# Design review: a minibinder against UPF0223 protein BN424_1372

A tyrosine set among lysines marks this largely helical site on UPF0223 protein BN424_1372, from Lactobacillales. An arginine adds to the positive charge around it, and an isoleucine offers a patch of nonpolar surface.

Target sequence: MEKSYSYPIDLDWTQDEMIQVIDLWRMVELAYEKGVSREDFLKKYQAFKKVVPAIGEEKKWGREFEHISGYSLYKVVKEAKESNRKSIKL

Starting binder, 73 residues: MRMMLKIEIKINKFLKNIVIKIEDKLIKKYDKKVAKYGKDNEEVIFIEEVLFEGQVIHDNYQSRISELERELQ

Modelled complex:
């Protein structure tokens, strides 16, 4: 099934920063759809926070992705923090 | 059309908006405290934790709204 949305990105980001953020969005999708490594997800979330260090901006990006995809970044982060399993699936 | 679904949607939207208003105030406080004391300050860490939980609560309301709106379709 083809996705009907585009990943939210900021054109002011470097190519490496865009890649980091796109990878996070893909891992959020995997957490809902197939499952994703807990450790890998948390590492990518920390990388995302470095790209978007202002907490207000971070929350805006998470809400924008949830609006277009239906997937909550922060529910996945919460599950990854609380789970003792190697893989998380919502 | 189901009146109960419309009422529940309105309640969830109202509660979500309260969360957003509280978060907006806390983000301003967070930014000021970070600028003054740094990210390792204990109050800064506590506010960050509250904001994280607030986002989860927001997303739970939004998920419920989306579910109810699909039922009205």
């Amino acid at each position: 099934m083809e996705k009907s949305y585009s990943y939210p990105i900021d054109l002011d980001w470097t190519q490496d920063e865009m890649i980091q953020v796109i990878d996070l969005w893909r891992m959020v999708e995997l957490a809902y759809e197939k499952g994703v490594s807990r450790e890998d997800f948390l590492k990518k979330y920390q990388a995302f926070k470095k790209v978007v260090p202002a907490i207000g901006e971070e929350k805006k990006w998470g809400r924008e992705f949830e609006h277009i995809s239906g997937y909550s970044l922060y529910k996945v982060v919460k599950e990854a923090k609380e789970s003792n399993r190697k893989s998380i699936k919502l | 059309m189901r009146m109960m679904l419309k009422i529940e949607i309105k309640i969830n939207k109202f509660l979500k908006n309260i969360v957003i208003k509280i978060e907006d105030k806390l983000i301003k406080k967070y930014d000021k405290k970070v600028a003054k004391y740094g990210k390792d300050n204990e109050e800064v860490i506590f506010i960050e934790e509250v904001l994280f939980e607030g986002q989860v609560i927001h997303d739970n309301y939004q998920s419920r709204i989306s579910e109810l709106e699909r039922e009205l379709q």

All structures and effects on binding described here were computed, and none was measured. The starting binder met the target with helices 1 and 2, the latter supplying most of the interface. Each mutant was made from the current lead, the best design up to that point, and compared with it.

## The middle of helix 2

Q55S was predicted to bind far better than the starting design. The binder's glutamine had hydrogen-bonded to target K59 and R63 and rested against both, as well as Y74. Serine kept the K59 bond and the Y74 contact, while binder L51 gained contact with target K59, and binder F52 with target K81. The shorter side chain may have let the helix settle more closely. This mutant became the current lead.

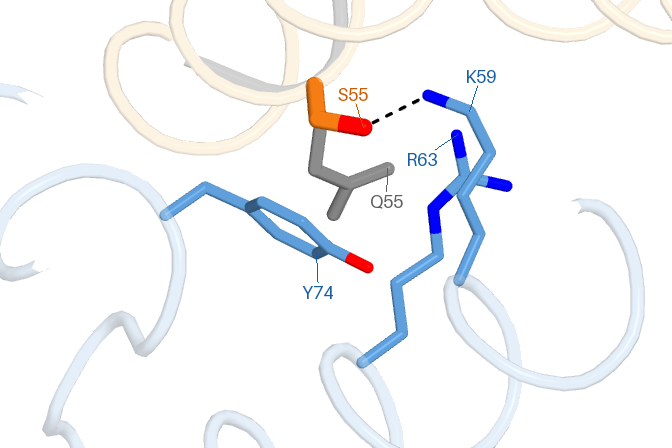
Binder Q55S beside target K59, R63 and Y74, with the old side chain gray, the new one orange and target residues blue. Only one of the repeated predictions is pictured each time, with dashes for its possible hydrogen bonds; some don't hold up in repeat predictions, and the text doesn't count them.

## Around target I55, K59 and R63

Y30W, on helix 1, was predicted to bind far worse. The tyrosine had leaned on target I55, and the mutant could not be placed reliably on the target. The larger ring may have fitted poorly among the neighbouring side chains of this lead.

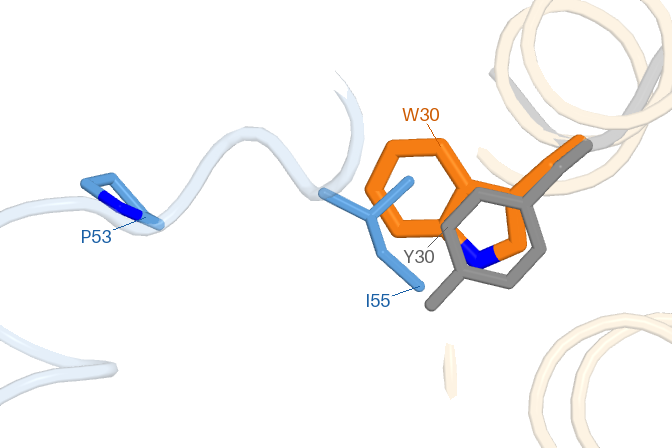
Binder Y30W, laid onto the earlier design's pose, with target P53 and I55.

Y30V left predicted binding about the same, and the lead kept its tyrosine. Valine only grazed target I55. Binder K39 gained a hydrogen bond to the backbone of target P53, perhaps offsetting the loss of binder E48's salt bridge to target K49 and binder Q62's contact with target E66.

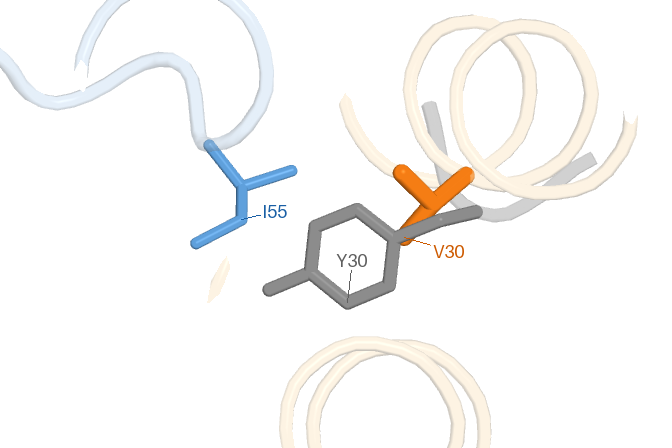
Binder Y30V with target I55.

Together, E23N, E48Y and H58E were predicted to bind worse. On helix 1, N23 still touched target K59 but gave up salt bridges to K59 and R63. On helix 2, Y48 traded the salt bridge with target K49 for a hydrogen bond and lay against target I55, while the binder's new E58 paired with target K59 and R63. Binder D24 also paired with R63, but binder L51 lost its hold on K59. No single mutation could be blamed, and the set was dropped.

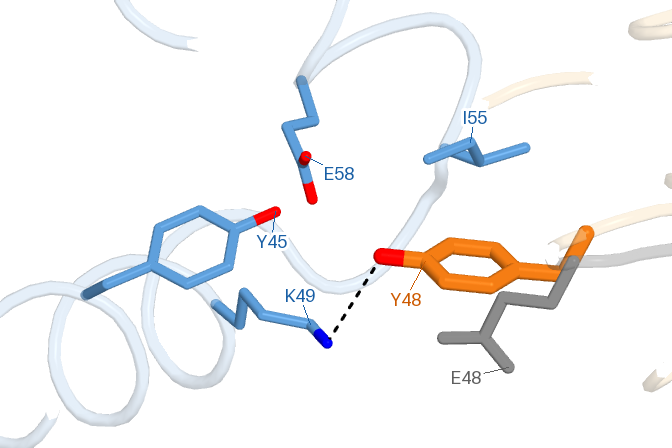
Binder E48Y with target Y45, K49, I55 and E58.

Predicted binding was far worse with L51W, on helix 2. Leucine had touched target I55 and K59, with a backbone hydrogen bond to the latter. Tryptophan spread across target I55, E58, K59 and Y74 but lacked that bond. These contacts did not readily explain so large a drop.

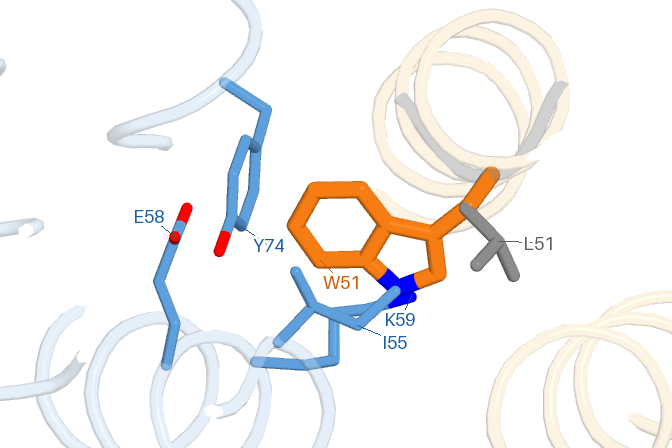
Binder L51W with target I55, E58, K59 and Y74.

The helix 1 mutant I20Y was predicted to bind worse. Isoleucine had scarcely reached target R63, whereas tyrosine lay against it. Aromatic rings often pair well with arginine, so the new contact left the result unexplained.

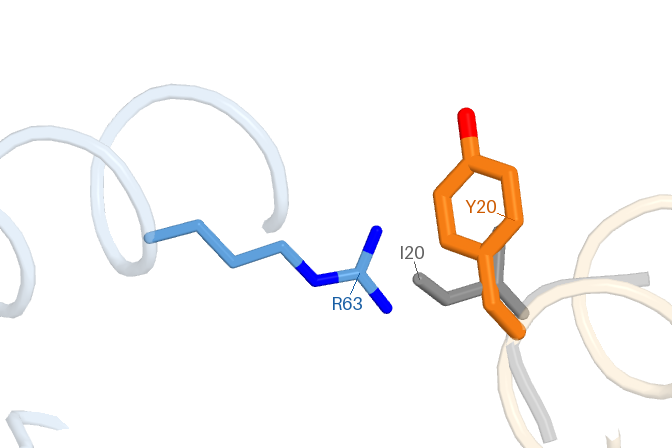
Binder I20Y with target R63.

## The face opposite target Y74 and K75

V56K was predicted to bind far worse. This helix 2 valine had nestled against target Y74 and K78, and the lysine mutant had no dependable binding position. Placing a long, positive side chain beside the target's lysines probably cost both packing and charge compatibility.

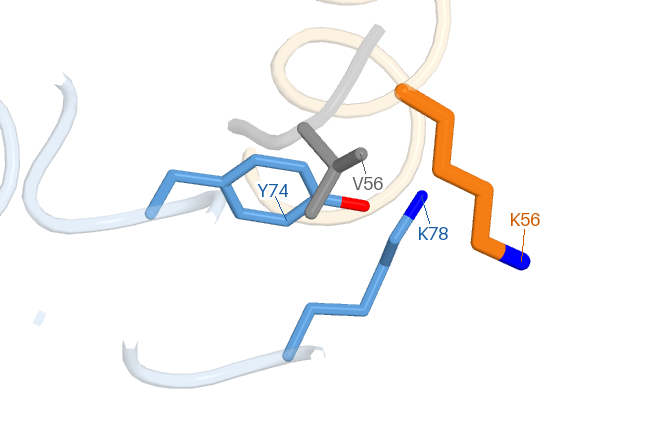
Binder V56K with target Y74 and K78.

With S55V, the design was expected to bind far worse. Serine had hydrogen-bonded to target K59 and touched Y74; with valine, the complex was uncertain. Valine has no hydroxyl and is branched, which, alongside the glutamine result, suggested a preference for something both small and polar.

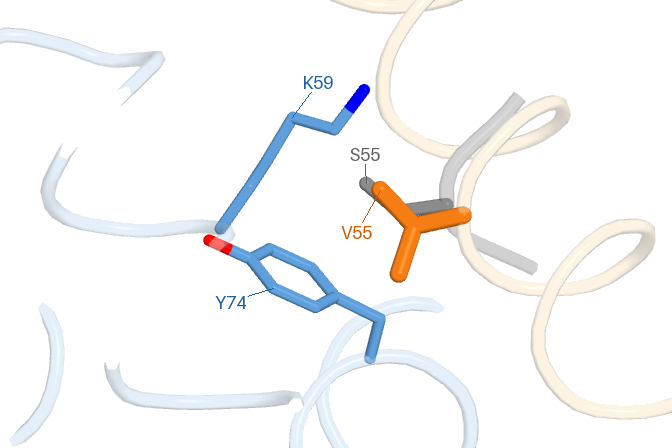
Binder S55V with target K59 and Y74.

Farther along helix 2, S63L made predicted binding far worse. Serine had hydrogen-bonded to target K75, which a leucine side chain cannot do. Losing that bond was a plausible cause, although the mutant gave no trustworthy structure of the complex to check.

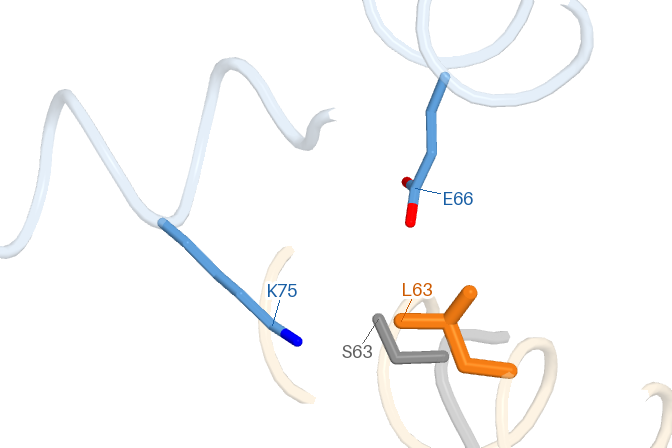
Binder S63L with target E66 and K75.

## Beside target G56 and K49

I27E, on helix 1, was predicted to bind far worse. Isoleucine had covered target I55 and G56, and no convincing placement emerged for the mutant. Despite the site's positive charge, this nonpolar spot probably offered a carboxylate little in return for shedding its water.

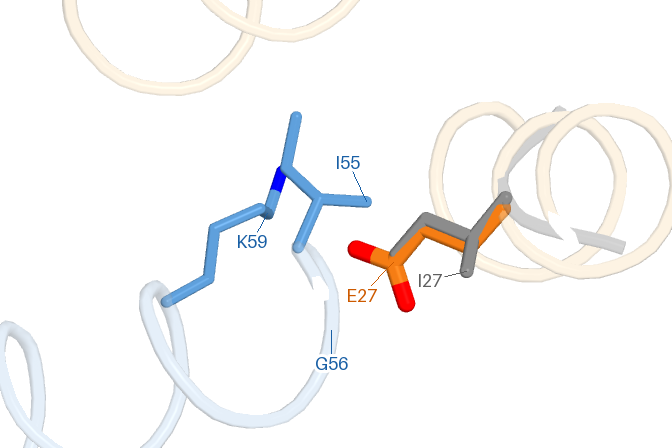
Binder I27E with target I55, G56 and K59.

The prediction for E48V was far worse binding. The mutation removed the charge that had paired with target K49, and the binder's position became unclear. The salt bridge may therefore have mattered, in keeping with the decline of the earlier mutant containing E48Y.

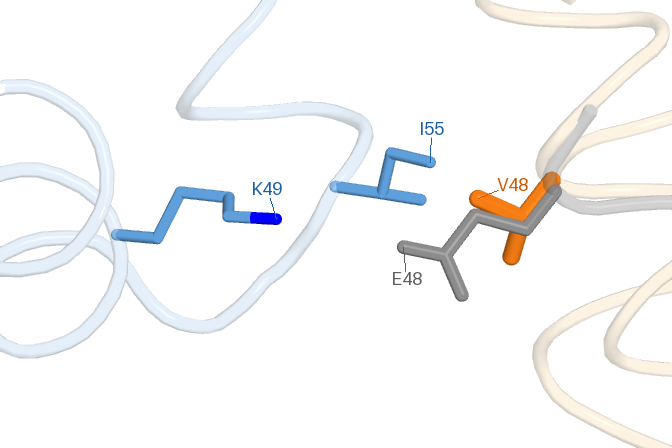
Binder E48V with target K49 and I55.

## From target R63 across to K78

H58E alone was predicted to bind better. Histidine had rested against target R63, whereas glutamate formed salt bridges with both K59 and R63, a likely benefit of matching their charge. Binder I20 gained contact with R63, and binder L51 lost its packing against K59. The mutation was carried forward, and it suggested that the earlier triple mutant had suffered from E23N, E48Y or the combination.

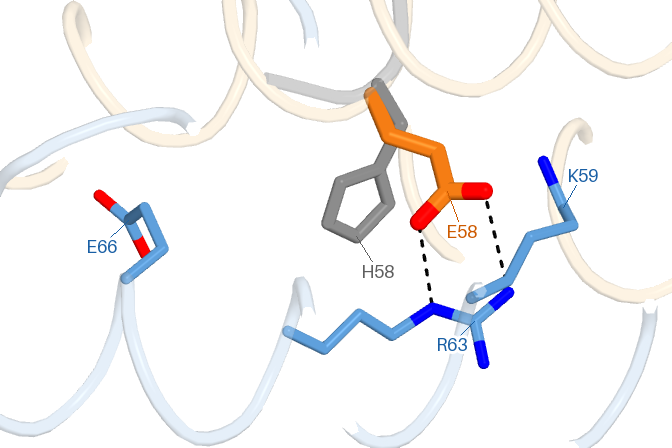
Binder H58E with target K59, R63 and E66.

V56S was expected to bind far worse than this new lead. Serine only brushed target Y74, K75 and K78, where valine had packed against Y74 and K78, and binder F52 lost contact with target K81. Taken with V56K, this pointed to a need for compact nonpolar bulk.

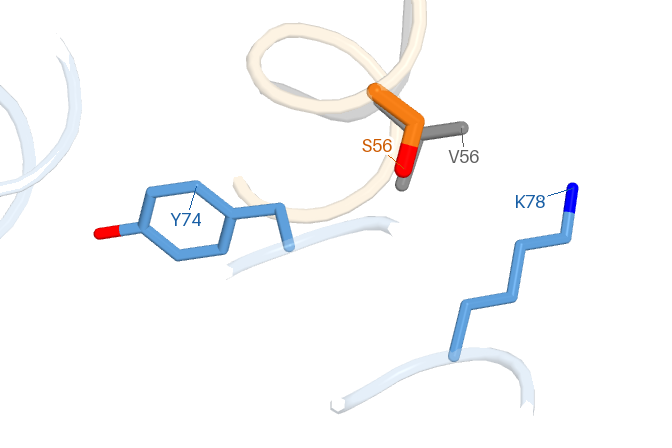
Binder V56S with target Y74 and K78.

## Across both binder helices

The combination of I20Y, D31M and L51M was predicted to bind far worse. In the current lead, binder I20 touched target R63, D31 on helix 1 hardly reached target I55, and L51 met I55 and shared a backbone hydrogen bond with K59. The mutant's contacts could not be established. I20Y had been unfavorable alone, but neither methionine was tested separately.

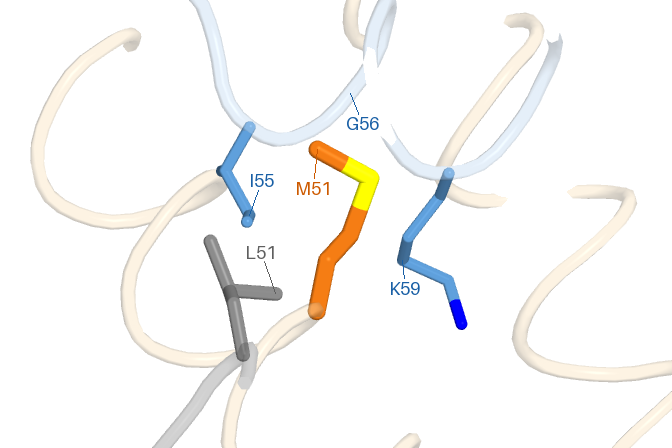
Binder L51M with target I55, G56 and K59.

The combination of Y30W, L51W and D59A was predicted to bind better, and became the current lead. Binder W30 reached target A54 as well as I55. W51 again gave up the backbone hydrogen bond and spanned target I55, E58, K59 and Y74. On helix 2, A59 touched target K75, replacing aspartate's contact and hydrogen bond with target S72. Binder I27 lost contact with target K59.

Each tryptophan had been strongly unfavorable alone in an earlier lead, so their effects apparently depended on context. They may have accommodated each other, or been helped by D59A or the inherited H58E; no mutant separated these possibilities.

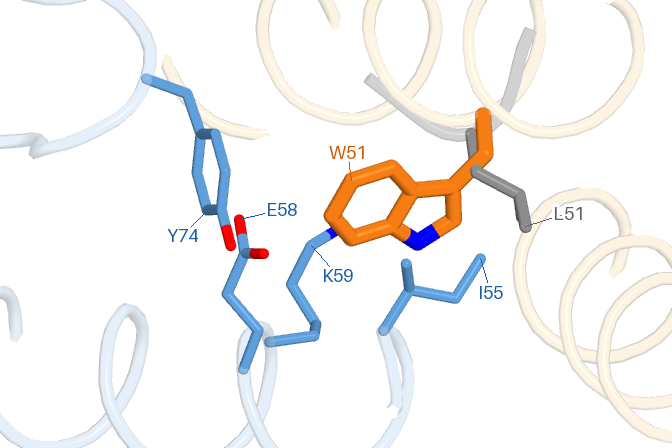
Binder L51W with target I55, E58, K59 and Y74.

A mutant carrying W30Y, W51I and F52D was predicted to bind worse. Binder Y30 and I51 touched only target I55. F52 had lain across target Y74, V77, K78 and K81, whereas D52 formed salt bridges with K59 and K81, and binder E23 and E58 lost theirs to K59. The new charge pairs seemed not to repay what was lost, though the mutations' separate effects were unknown.

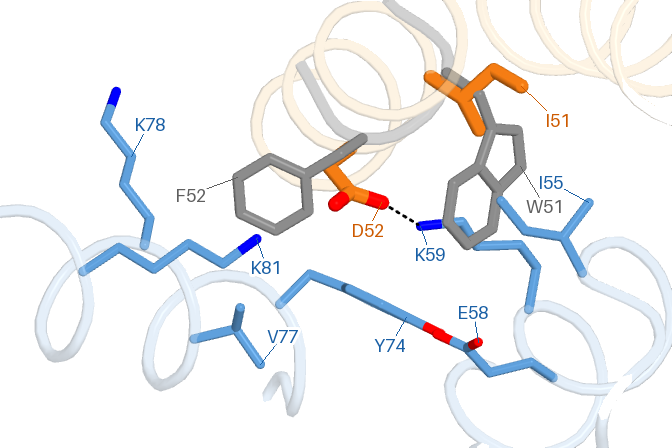
Binder F52D and W51I with target I55, E58, K59, Y74, V77, K78 and K81.

## Near target S72

A59L was predicted to bind far worse. Alanine had sat against target K75, and the leucine mutant had no well-defined place on the target. Since both aspartate and alanine had been accommodated, leucine may have been too bulky.

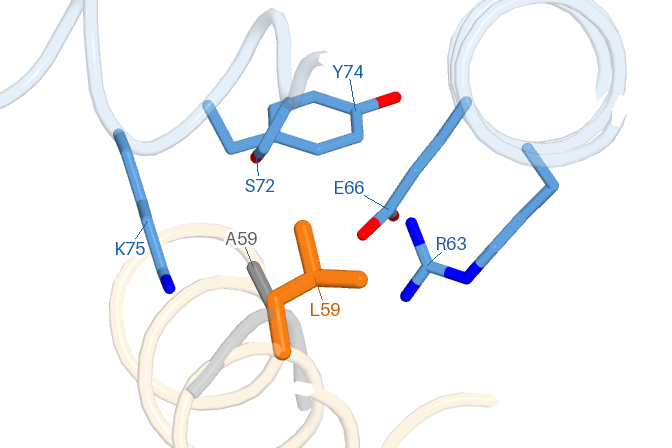
Binder A59L with target R63, E66, S72, Y74 and K75.

## The whole interface

The best design carried Y30W, L51W, Q55S, H58E and D59A. It was predicted to bind far better than the start, and its interface was modelled with confidence.

Final binder: MRMMLKIEIKINKFLKNIVIKIEDKLIKKWDKKVAKYGKDNEEVIFIEEVWFEGSVIEANYQSRISELERELQ

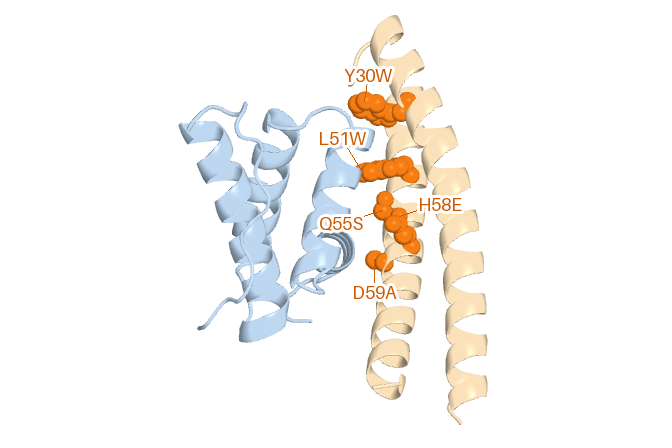
The final complex, with the target pale blue, the binder pale orange and side chains that differ from the start as orange spheres.

The predictions favored nonpolar cover for two target patches: binder I27, W30 and W51 around target I55, and binder F52 and V56 against target Y74 and K78. The tryptophans were favored only as a pair, with binder A59 and E58 present. Acidic side chains suited specific partners, with binder E23 and E58 facing target K59 and R63, and binder E48 facing target K49. Elsewhere on helix 2, the predictions preferred small residues: S55 and S63 to hydrogen-bond with target K59 and K75, respectively, and A59 to sit against K75.

The modelled results argued against bulkier side chains at binder positions 55, 59 and 63, tyrosine at 20, removing the acid at 48, and putting glutamate at 27 or a polar or charged residue at 56. Even on this positive surface, added negative charge was favored only where it met a basic partner and left the main nonpolar contacts in place.